# Tuning a nanobody against an Arm DNA-binding domain

The target was an Arm DNA-binding domain-containing protein from Dysgonomonadaceae, possibly just one domain of the full protein. The site covered a short strand, its neighboring loops and a helical surface.

Target sequence: MKSTYRVLFYIRKTRPNKDGLVTIAIRITIDGESIEFNPKLFVNPLIWNPIGRAEGRTKEAKEINDALDKIRSDLKNHYQEIYERDGFVTPEKLRDAYLGLDIQKLPYC

Starting nanobody (VHH): QVQLQESGGGLVQAGGSLRLSCAASGSISSTAALTWYRQAPGKQREWVATMYLDILRQYASSVEGRFTLSRDNAKNTVYLQMNSLKPEDTAVYYCNLFQRLRDYWGQGTQVTVSS

Predicted starting complex, target first:
């Protein structure tokens, strides 16, 4: 039985900074459940494609897309590790593993 | 919990250079965003530059080509190399670390560029 797994990069309607940049948000969807978080990565909204990439052949677009590709790869590696360990993955577990939040878990009994 | 300490500010003549450091008390995550801001007296704090994933460096248009970010993970330190300084660069410079969904701020370091 296979889980579904999707990652989407998107921009939100926010006030651009002085250089006209907005932040990229990340949506993880696993088996129809989603979580979103903001890594504070900036992009020019005028070059943003809603499929989750920067457009154009500029250095700016390439560097953004290289960063997005790295994020996607790192998330997939964490997904695979959790799946092998637990037999299933939740969006919250994947986000927490990616961000290192599970290392700083709350106190336990 | 991470504490940040900026250093490397000072007085410099226009055209000169300074290197600012932002030292963290703990490990800087590979997923962290490290940002420099600056604030001149009576003005809004403004974004200067951000480093993300050790591979992406973004600069405000007013500093691009003059300022360069770098990172030393063994020392948990981020650097801002500031070249060709102008009087308009005079400000208190702050580093911000965003990691694990939390912001951490340093106390700032003064940079003064005389004509």
């Amino acid at each position: 039985m296979k889980s579904t797994y999707r990652v989407l990069f998107y921009i939100r309607k926010t006030r651009p900074n002085k250089d006209g940049l907005v932040t990229i948000a990340i949506r993880i969807t696993i088996d129809g459940e989603s979580i979103e978080f903001n890594p504070k990565l900036f992009v020019n909204p005028l070059i943003w494609n809603p499929i989750g990439r920067a457009e154009g052949r500029t250095k700016e677009a390439k560097e953004i897309n290289d960063a997005l590709d790295k994020i996607r790869s790192d998330l997939k590696n964490h997904y695979q590790e959790i799946y092998e360990r637990d037999g299933f993955v939740t969006p919250e577990k994947l986000r927490d593993a990616y961000l290192g939040l599970d290392i700083q878990k709350l106190p336990y009994c | 919990q991470v504490q940040l300490q900026e250093s490397g500010g000072g007085l410099v003549q226009a055209g000169g250079s300074l290197r600012l450091s932002c030292a963290a008390s703990g490990s800087i995550s590979s997923t962290a965003a490290l940002t420099w801001y600056r604030q001149a007296p009576g003005k809004q704090r403004e974004w200067v530059a951000t480093m993300y994933l050790d591979i992406l460096r973004q600069y405000a248009s007013s500093v691009e080509g003059r300022f360069t970010l770098s990172r030393d993970n063994a020392k948990n330190t981020v650097y801002l190399q500031m070249n060709s300084l102008k009087p308009e660069d005079t400000a208190v410079y702050y580093c911000n670390l965003f990691q694990r969904l939390r912001d951490y701020w340093g106390q700032g370091t003064q940079v003064t560029v005389s004509s």

All structures and binding outcomes here were computed, and none was checked by experiment. Numbering runs sequentially along each chain, not by an antibody scheme.

In the starting model, the binder's CDR2 lay across the target's strand and the helix bearing A67, K70 and I71. CDR1 met target Y98, CDR3 reached target K40 and L99 to L101, and the framework touched target D19 and L21. Each mutant was made from, and compared with, the best design so far, called the parent.

## CDR2 along the target's strand

Y52V gave a predicted gain. The tyrosine had rested against target P39, L41 and I71, whereas valine sat against K40 and L41. A salt bridge from binder D103 to target K40 disappeared, so the compact hydrophobic side chain presumably fitted well enough to outweigh that loss. This mutant became the parent.

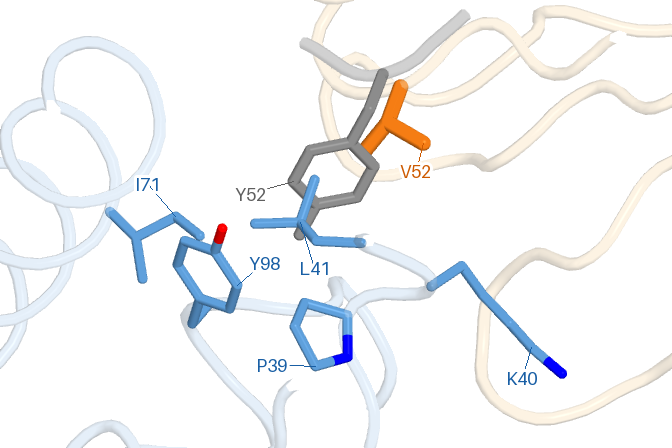
Y52V, with the old side chain in gray, the new one in orange, and target P39, K40, L41, I71 and Y98 in blue. Only one of the repeated predictions is pictured each time, with dashes for its possible hydrogen bonds; some don't hold up in repeat predictions, and the text doesn't count them.

Q58F was predicted to bind far more weakly. The glutamine had lain against target F42 and hydrogen-bonded to its backbone. A phenylalanine side chain cannot make that bond, which may explain why the mutant could not be placed reliably on the target.

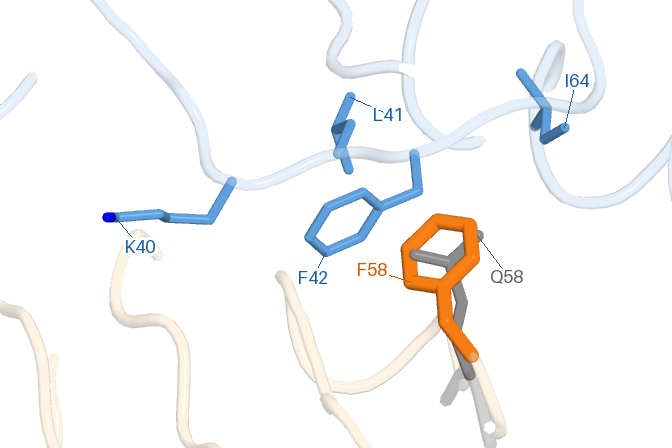
Q58F beside target K40, L41, F42 and I64.

## CDR1 and target Y98

Predicted affinity was lower with T31S. Threonine had contacted target Y98, and serine kept that contact while adding a hydrogen bond to the Y98 backbone. The contacts alone did not explain the loss, though threonine's methyl group may have improved the fit or steadied the loop.

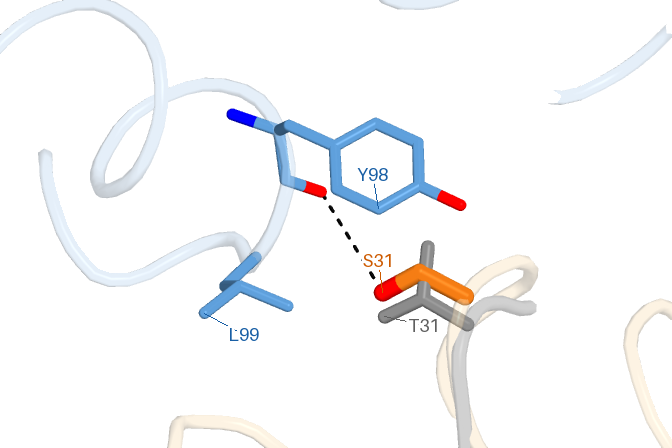
T31S with target Y98 and L99.

T31M brought a large predicted loss. Where threonine had sat against target Y98, methionine yielded no trustworthy model of the complex. Together with the serine result, this suggested a preference for a short, branched side chain.

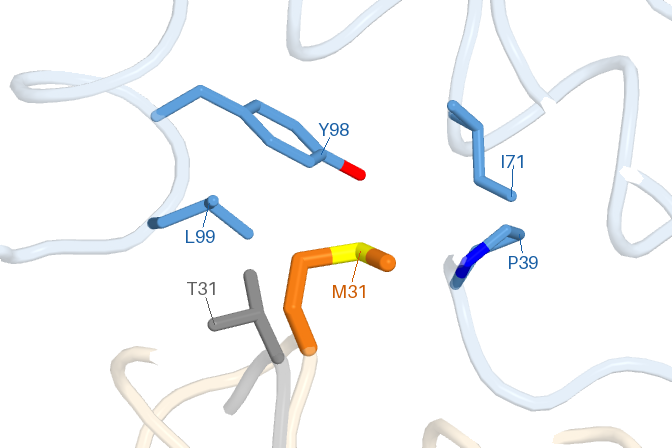
T31M near target P39, I71, Y98 and L99.

## CDR3 and CDR2 across the site

R100G, in CDR3, left predicted affinity essentially unchanged, and the parent was kept. Arginine had hydrogen-bonded to the backbone of target G100 and contacted target G100, L101 and Q104. Glycine only grazed target L99 and L101, and binder V52 lost contact with target K40. The arginine's contacts apparently added little net benefit, perhaps because ordering a long, charged side chain has its own cost.

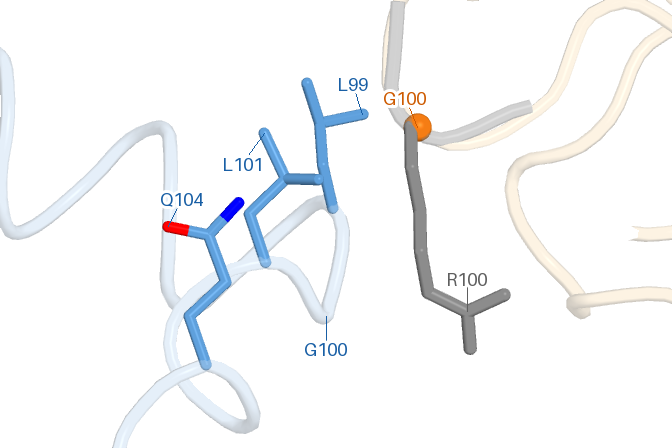
R100G with target L99, G100, L101 and Q104.

Q58N was predicted to diminish binding. Asparagine, one methylene shorter than glutamine, lost the hydrogen bond to the target F42 backbone and hardly reached that residue. Elsewhere, binder I55 gained contact with target D66, binder L56 met target I64, and the backbone of binder R57 hydrogen-bonded to target E63. These evidently did not make up for the shorter reach.

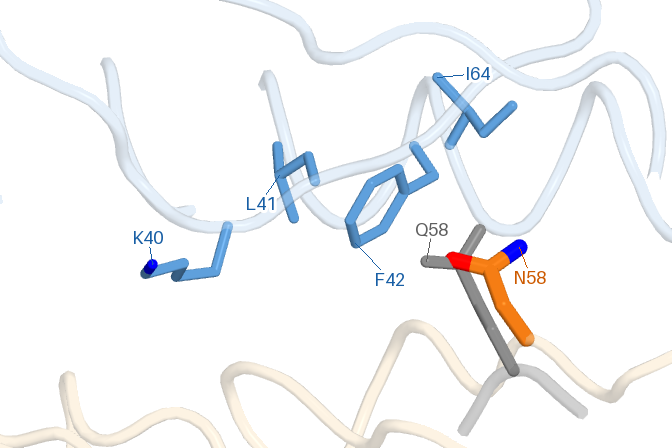
Q58N alongside target K40, L41, F42 and I64.

I55P, also in CDR2, lowered predicted affinity. Isoleucine had leaned on A67 and K70 of the target helix. Proline made no lasting contact, and nearby binder L53 lost its contact with target A67, so the ring's restriction of the backbone may have reshaped the loop.

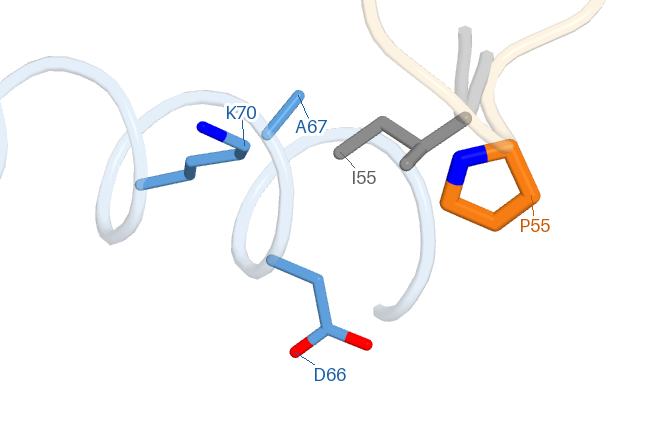
I55P with target D66, A67 and K70.

A large predicted loss followed L101T in CDR3. The binder's leucine had nestled against target L99 and L101, which threonine merely brushed, and binder V52 also lost contact with target K40. Threonine was probably too short and polar to cover this patch of leucines.

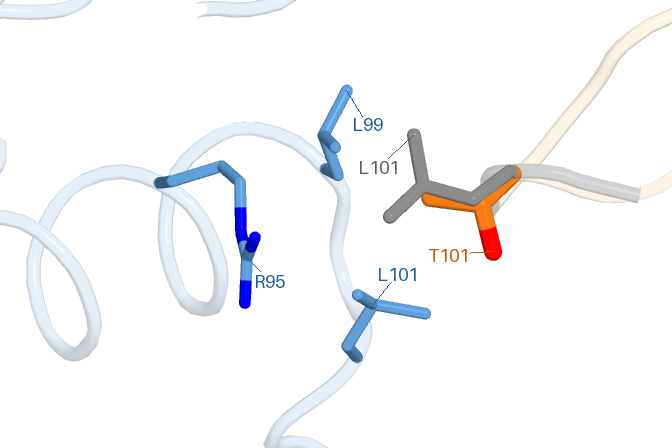
Binder L101T near target R95, L99 and L101.

The CDR3 mutant F98M was predicted to bind much more weakly. Methionine touched target K40, as phenylalanine had, but binder V52 no longer did. That same V52 contact had been lost harmlessly in R100G, so a likelier cause was the missing ring, which can offer a broad, rigid face to a lysine side chain.

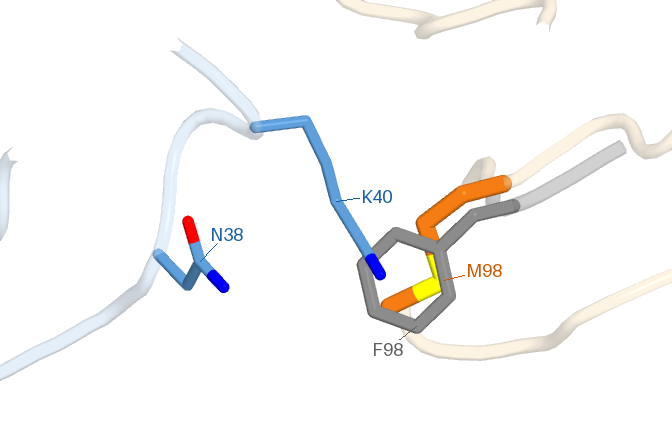
F98M beside target N38 and K40.

With Q58W, predicted affinity fell sharply. No dependable binding arrangement emerged, so there were no new contacts to compare. Glutamine had now outperformed a shorter amide and two aromatics, suggesting that the target F42 backbone called for both its length and its polar tip.

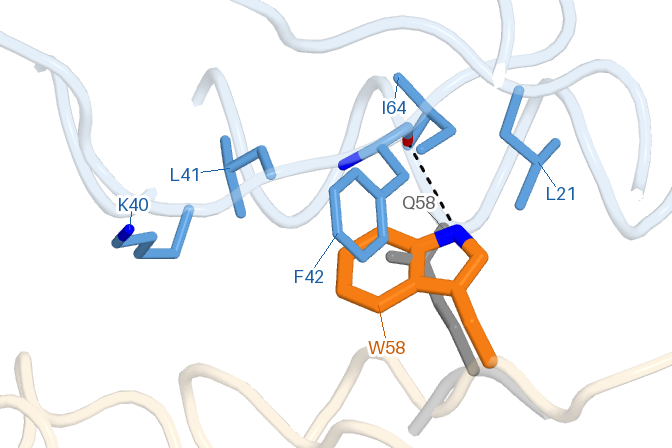
Q58W with target L21, K40, L41, F42 and I64.

## Around target K70 and K40

I55Y was predicted to boost binding and was carried forward, making the parent Y52V/I55Y. Isoleucine had touched target A67 and K70, while tyrosine engaged only K70. The contacts did not make the gain obvious, but the ring may have covered the lysine's hydrocarbon stem more effectively.

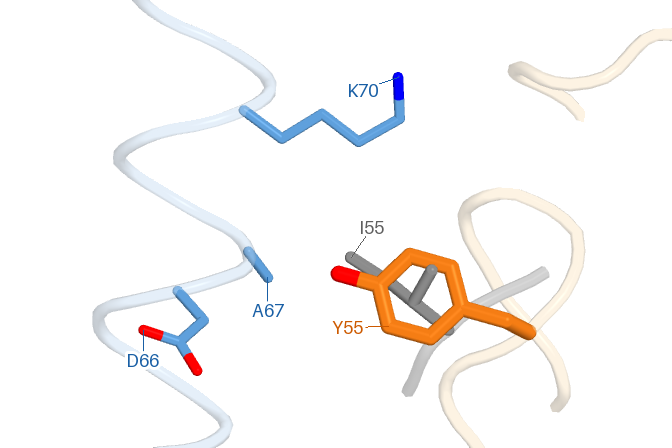
I55Y next to target D66, A67 and K70.

T50G, in CDR2, produced a predicted loss. Threonine had only skimmed target K40 and F42, and glycine had no persistent contact. Binder framework residue W47 also came away from target L21, so threonine may have mattered mainly by supporting its neighbors.

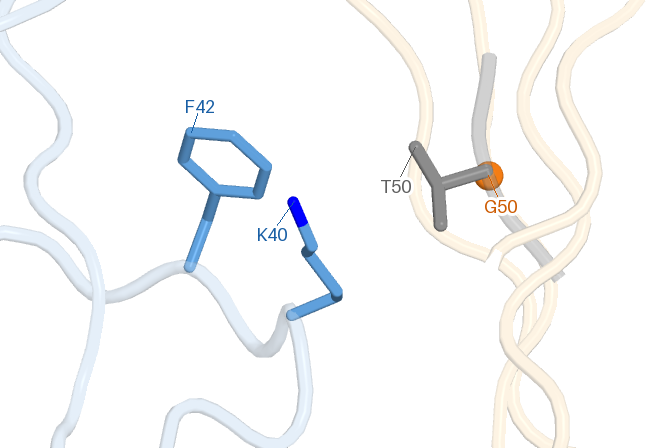
T50G with target K40 and F42.

Predicted affinity was far lower for V52L. Valine had contacted target K40 and L41, but leucine retained only L41. Since valine had also beaten tyrosine, this spot seemed to favor a small, beta-branched side chain over extra hydrophobic bulk.

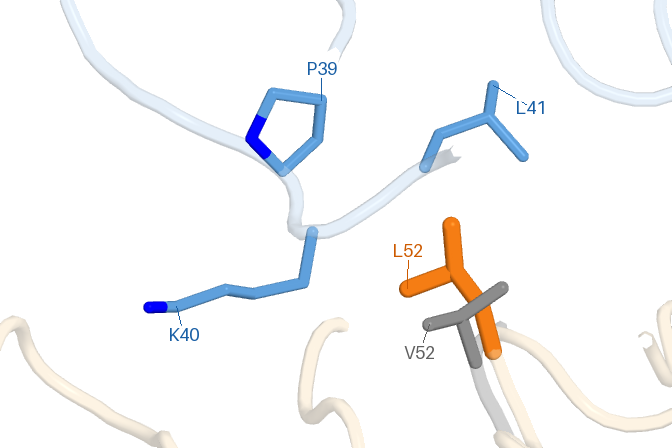
V52L near target P39, K40 and L41.

F98L was predicted to diminish binding greatly. Leucine still met target K40, and that lysine even gained a hydrogen bond from binder N96 and a salt bridge with binder D103, while losing contact with binder V52. As with methionine, an aliphatic side chain appeared unable to stand in for the aromatic ring, despite the added polar contacts.

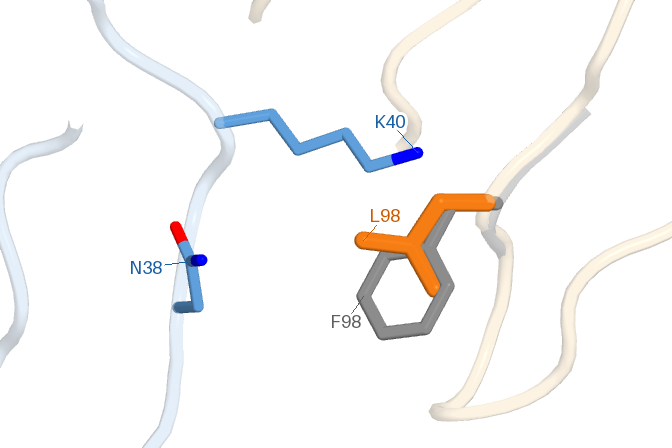
F98L with target N38 and K40.

## The target's loop, strand and helix

R100W caused a steep drop in predicted affinity. Like arginine, tryptophan hydrogen-bonded to the backbone of target G100 and lay against target G100 and L101, so the contacts offered no explanation. Given that glycine had been tolerated, the bulky indole was a more plausible cause than the loss of charge.

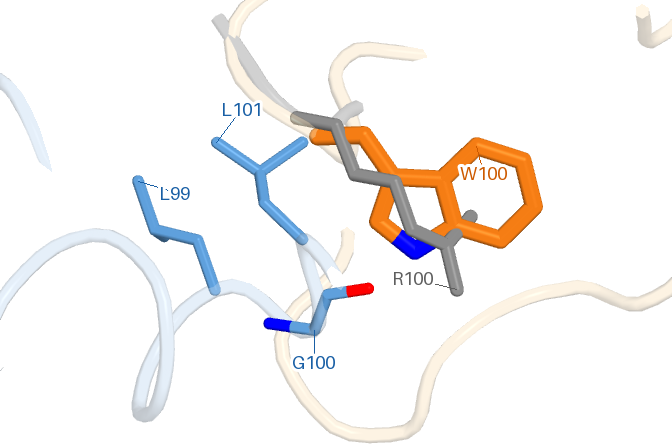
R100W beside target L99, G100 and L101.

The T50Y mutant was predicted to bind far more weakly. Threonine had made light contact with target K40 and F42, and with tyrosine the nanobody's placement became uncertain. There may have been too little room for a ring, just as glycine may have supplied too little support.

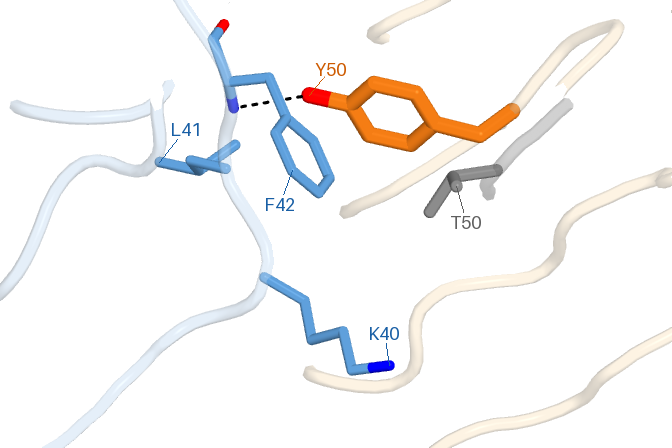
T50Y with target K40, L41 and F42.

Y55H led to a large predicted loss. Tyrosine had rested on target K70, which histidine scarcely touched. The smaller, more polar ring probably lacked the hydrophobic surface that tyrosine and isoleucine had offered the lysine.

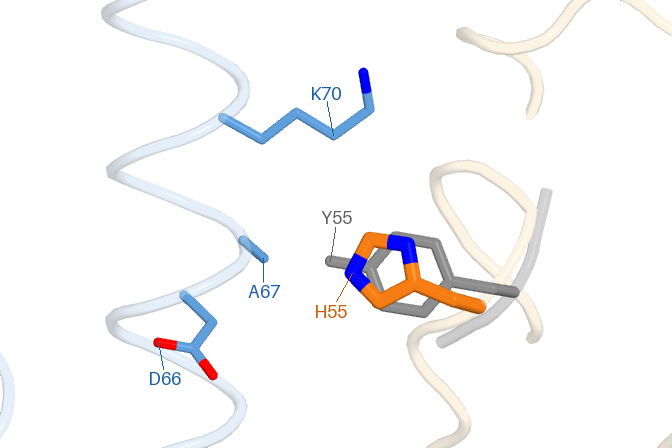
Y55H near target D66, A67 and K70.

L56A, in CDR2, was predicted to bind much more tightly and became the new parent. Leucine had pressed against target L41 and E63, whereas alanine made only glancing contact with L41 and A67. Its binder neighbor Y55, however, gained contacts with target I71 and D74, including a hydrogen bond to D74. Trimming the leucine seemingly let the tyrosine settle against the helix, so the benefit may have depended on I55Y. L56A was not tried without it.

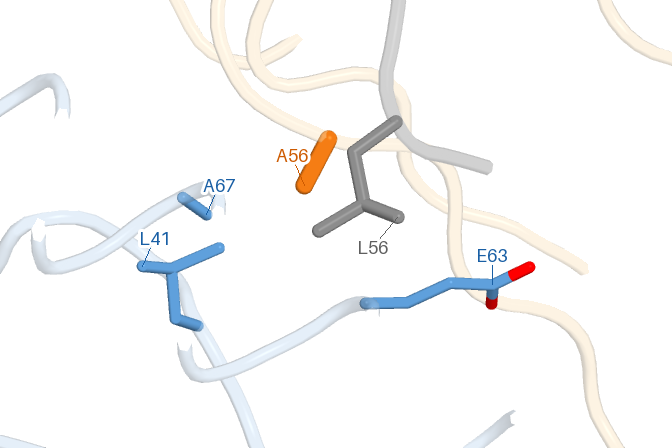
L56A with target L41, E63 and A67.

A33L, in CDR1, sharply reduced predicted affinity. Alanine's methyl group had sat against target K40, and the leucine mutant gave no reliable complex. The larger side chain probably crowded a lysine already flanked by binder V52 and F98.

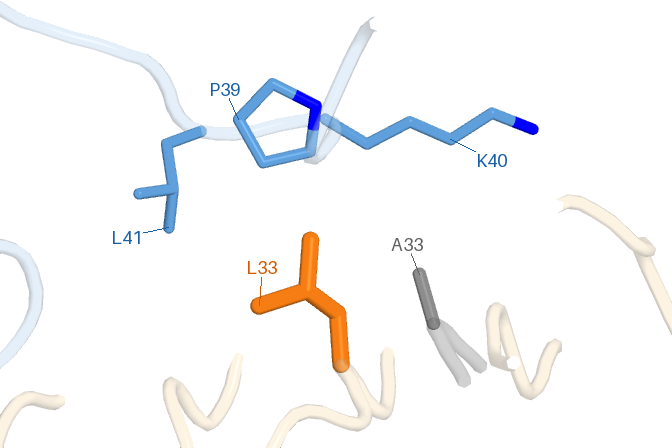
A33L beside target P39, K40 and L41.

## The whole interface

The best design overall was Y52V/I55Y/L56A. Its interface was modelled with confidence, and its predicted affinity was far higher than that of the starting nanobody.

Final sequence: QVQLQESGGGLVQAGGSLRLSCAASGSISSTAALTWYRQAPGKQREWVATMVLDYARQYASSVEGRFTLSRDNAKNTVYLQMNSLKPEDTAVYYCNLFQRLRDYWGQGTQVTVSS

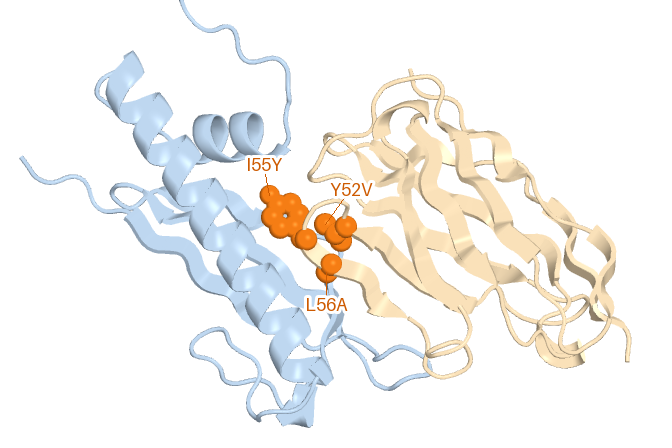
The final complex, with the target in pale blue, the binder in pale orange and the Y52V/I55Y/L56A side chains as orange spheres.

Around target K40 and L41, the predictions favored compact binder residues (A33, T50 and V52) together with the aromatic F98. Along the target helix, they favored binder Y55, whose ring and hydroxyl suited K70, I71 and D74, with a small alanine beside it at 56. Binder Q58 supplied an amide long enough to reach the target F42 backbone, binder T31 suited target Y98, and binder L101 covered target L99 and L101. The framework contacts, from W47 to target L21 and F42 and from S61 to target D19, were never tested by substitution.

The predictions argued against bulky replacements at binder positions 31, 33, 50, 52 and 58, and against shortening T31, T50, Q58 or L101. They also disfavored proline or histidine at 55 and aliphatic residues at 98, while position 100 tolerated glycine but not tryptophan. Extra hydrogen bonds or salt bridges did not reliably raise predicted affinity, and side chains of the right size and shape appeared to matter more.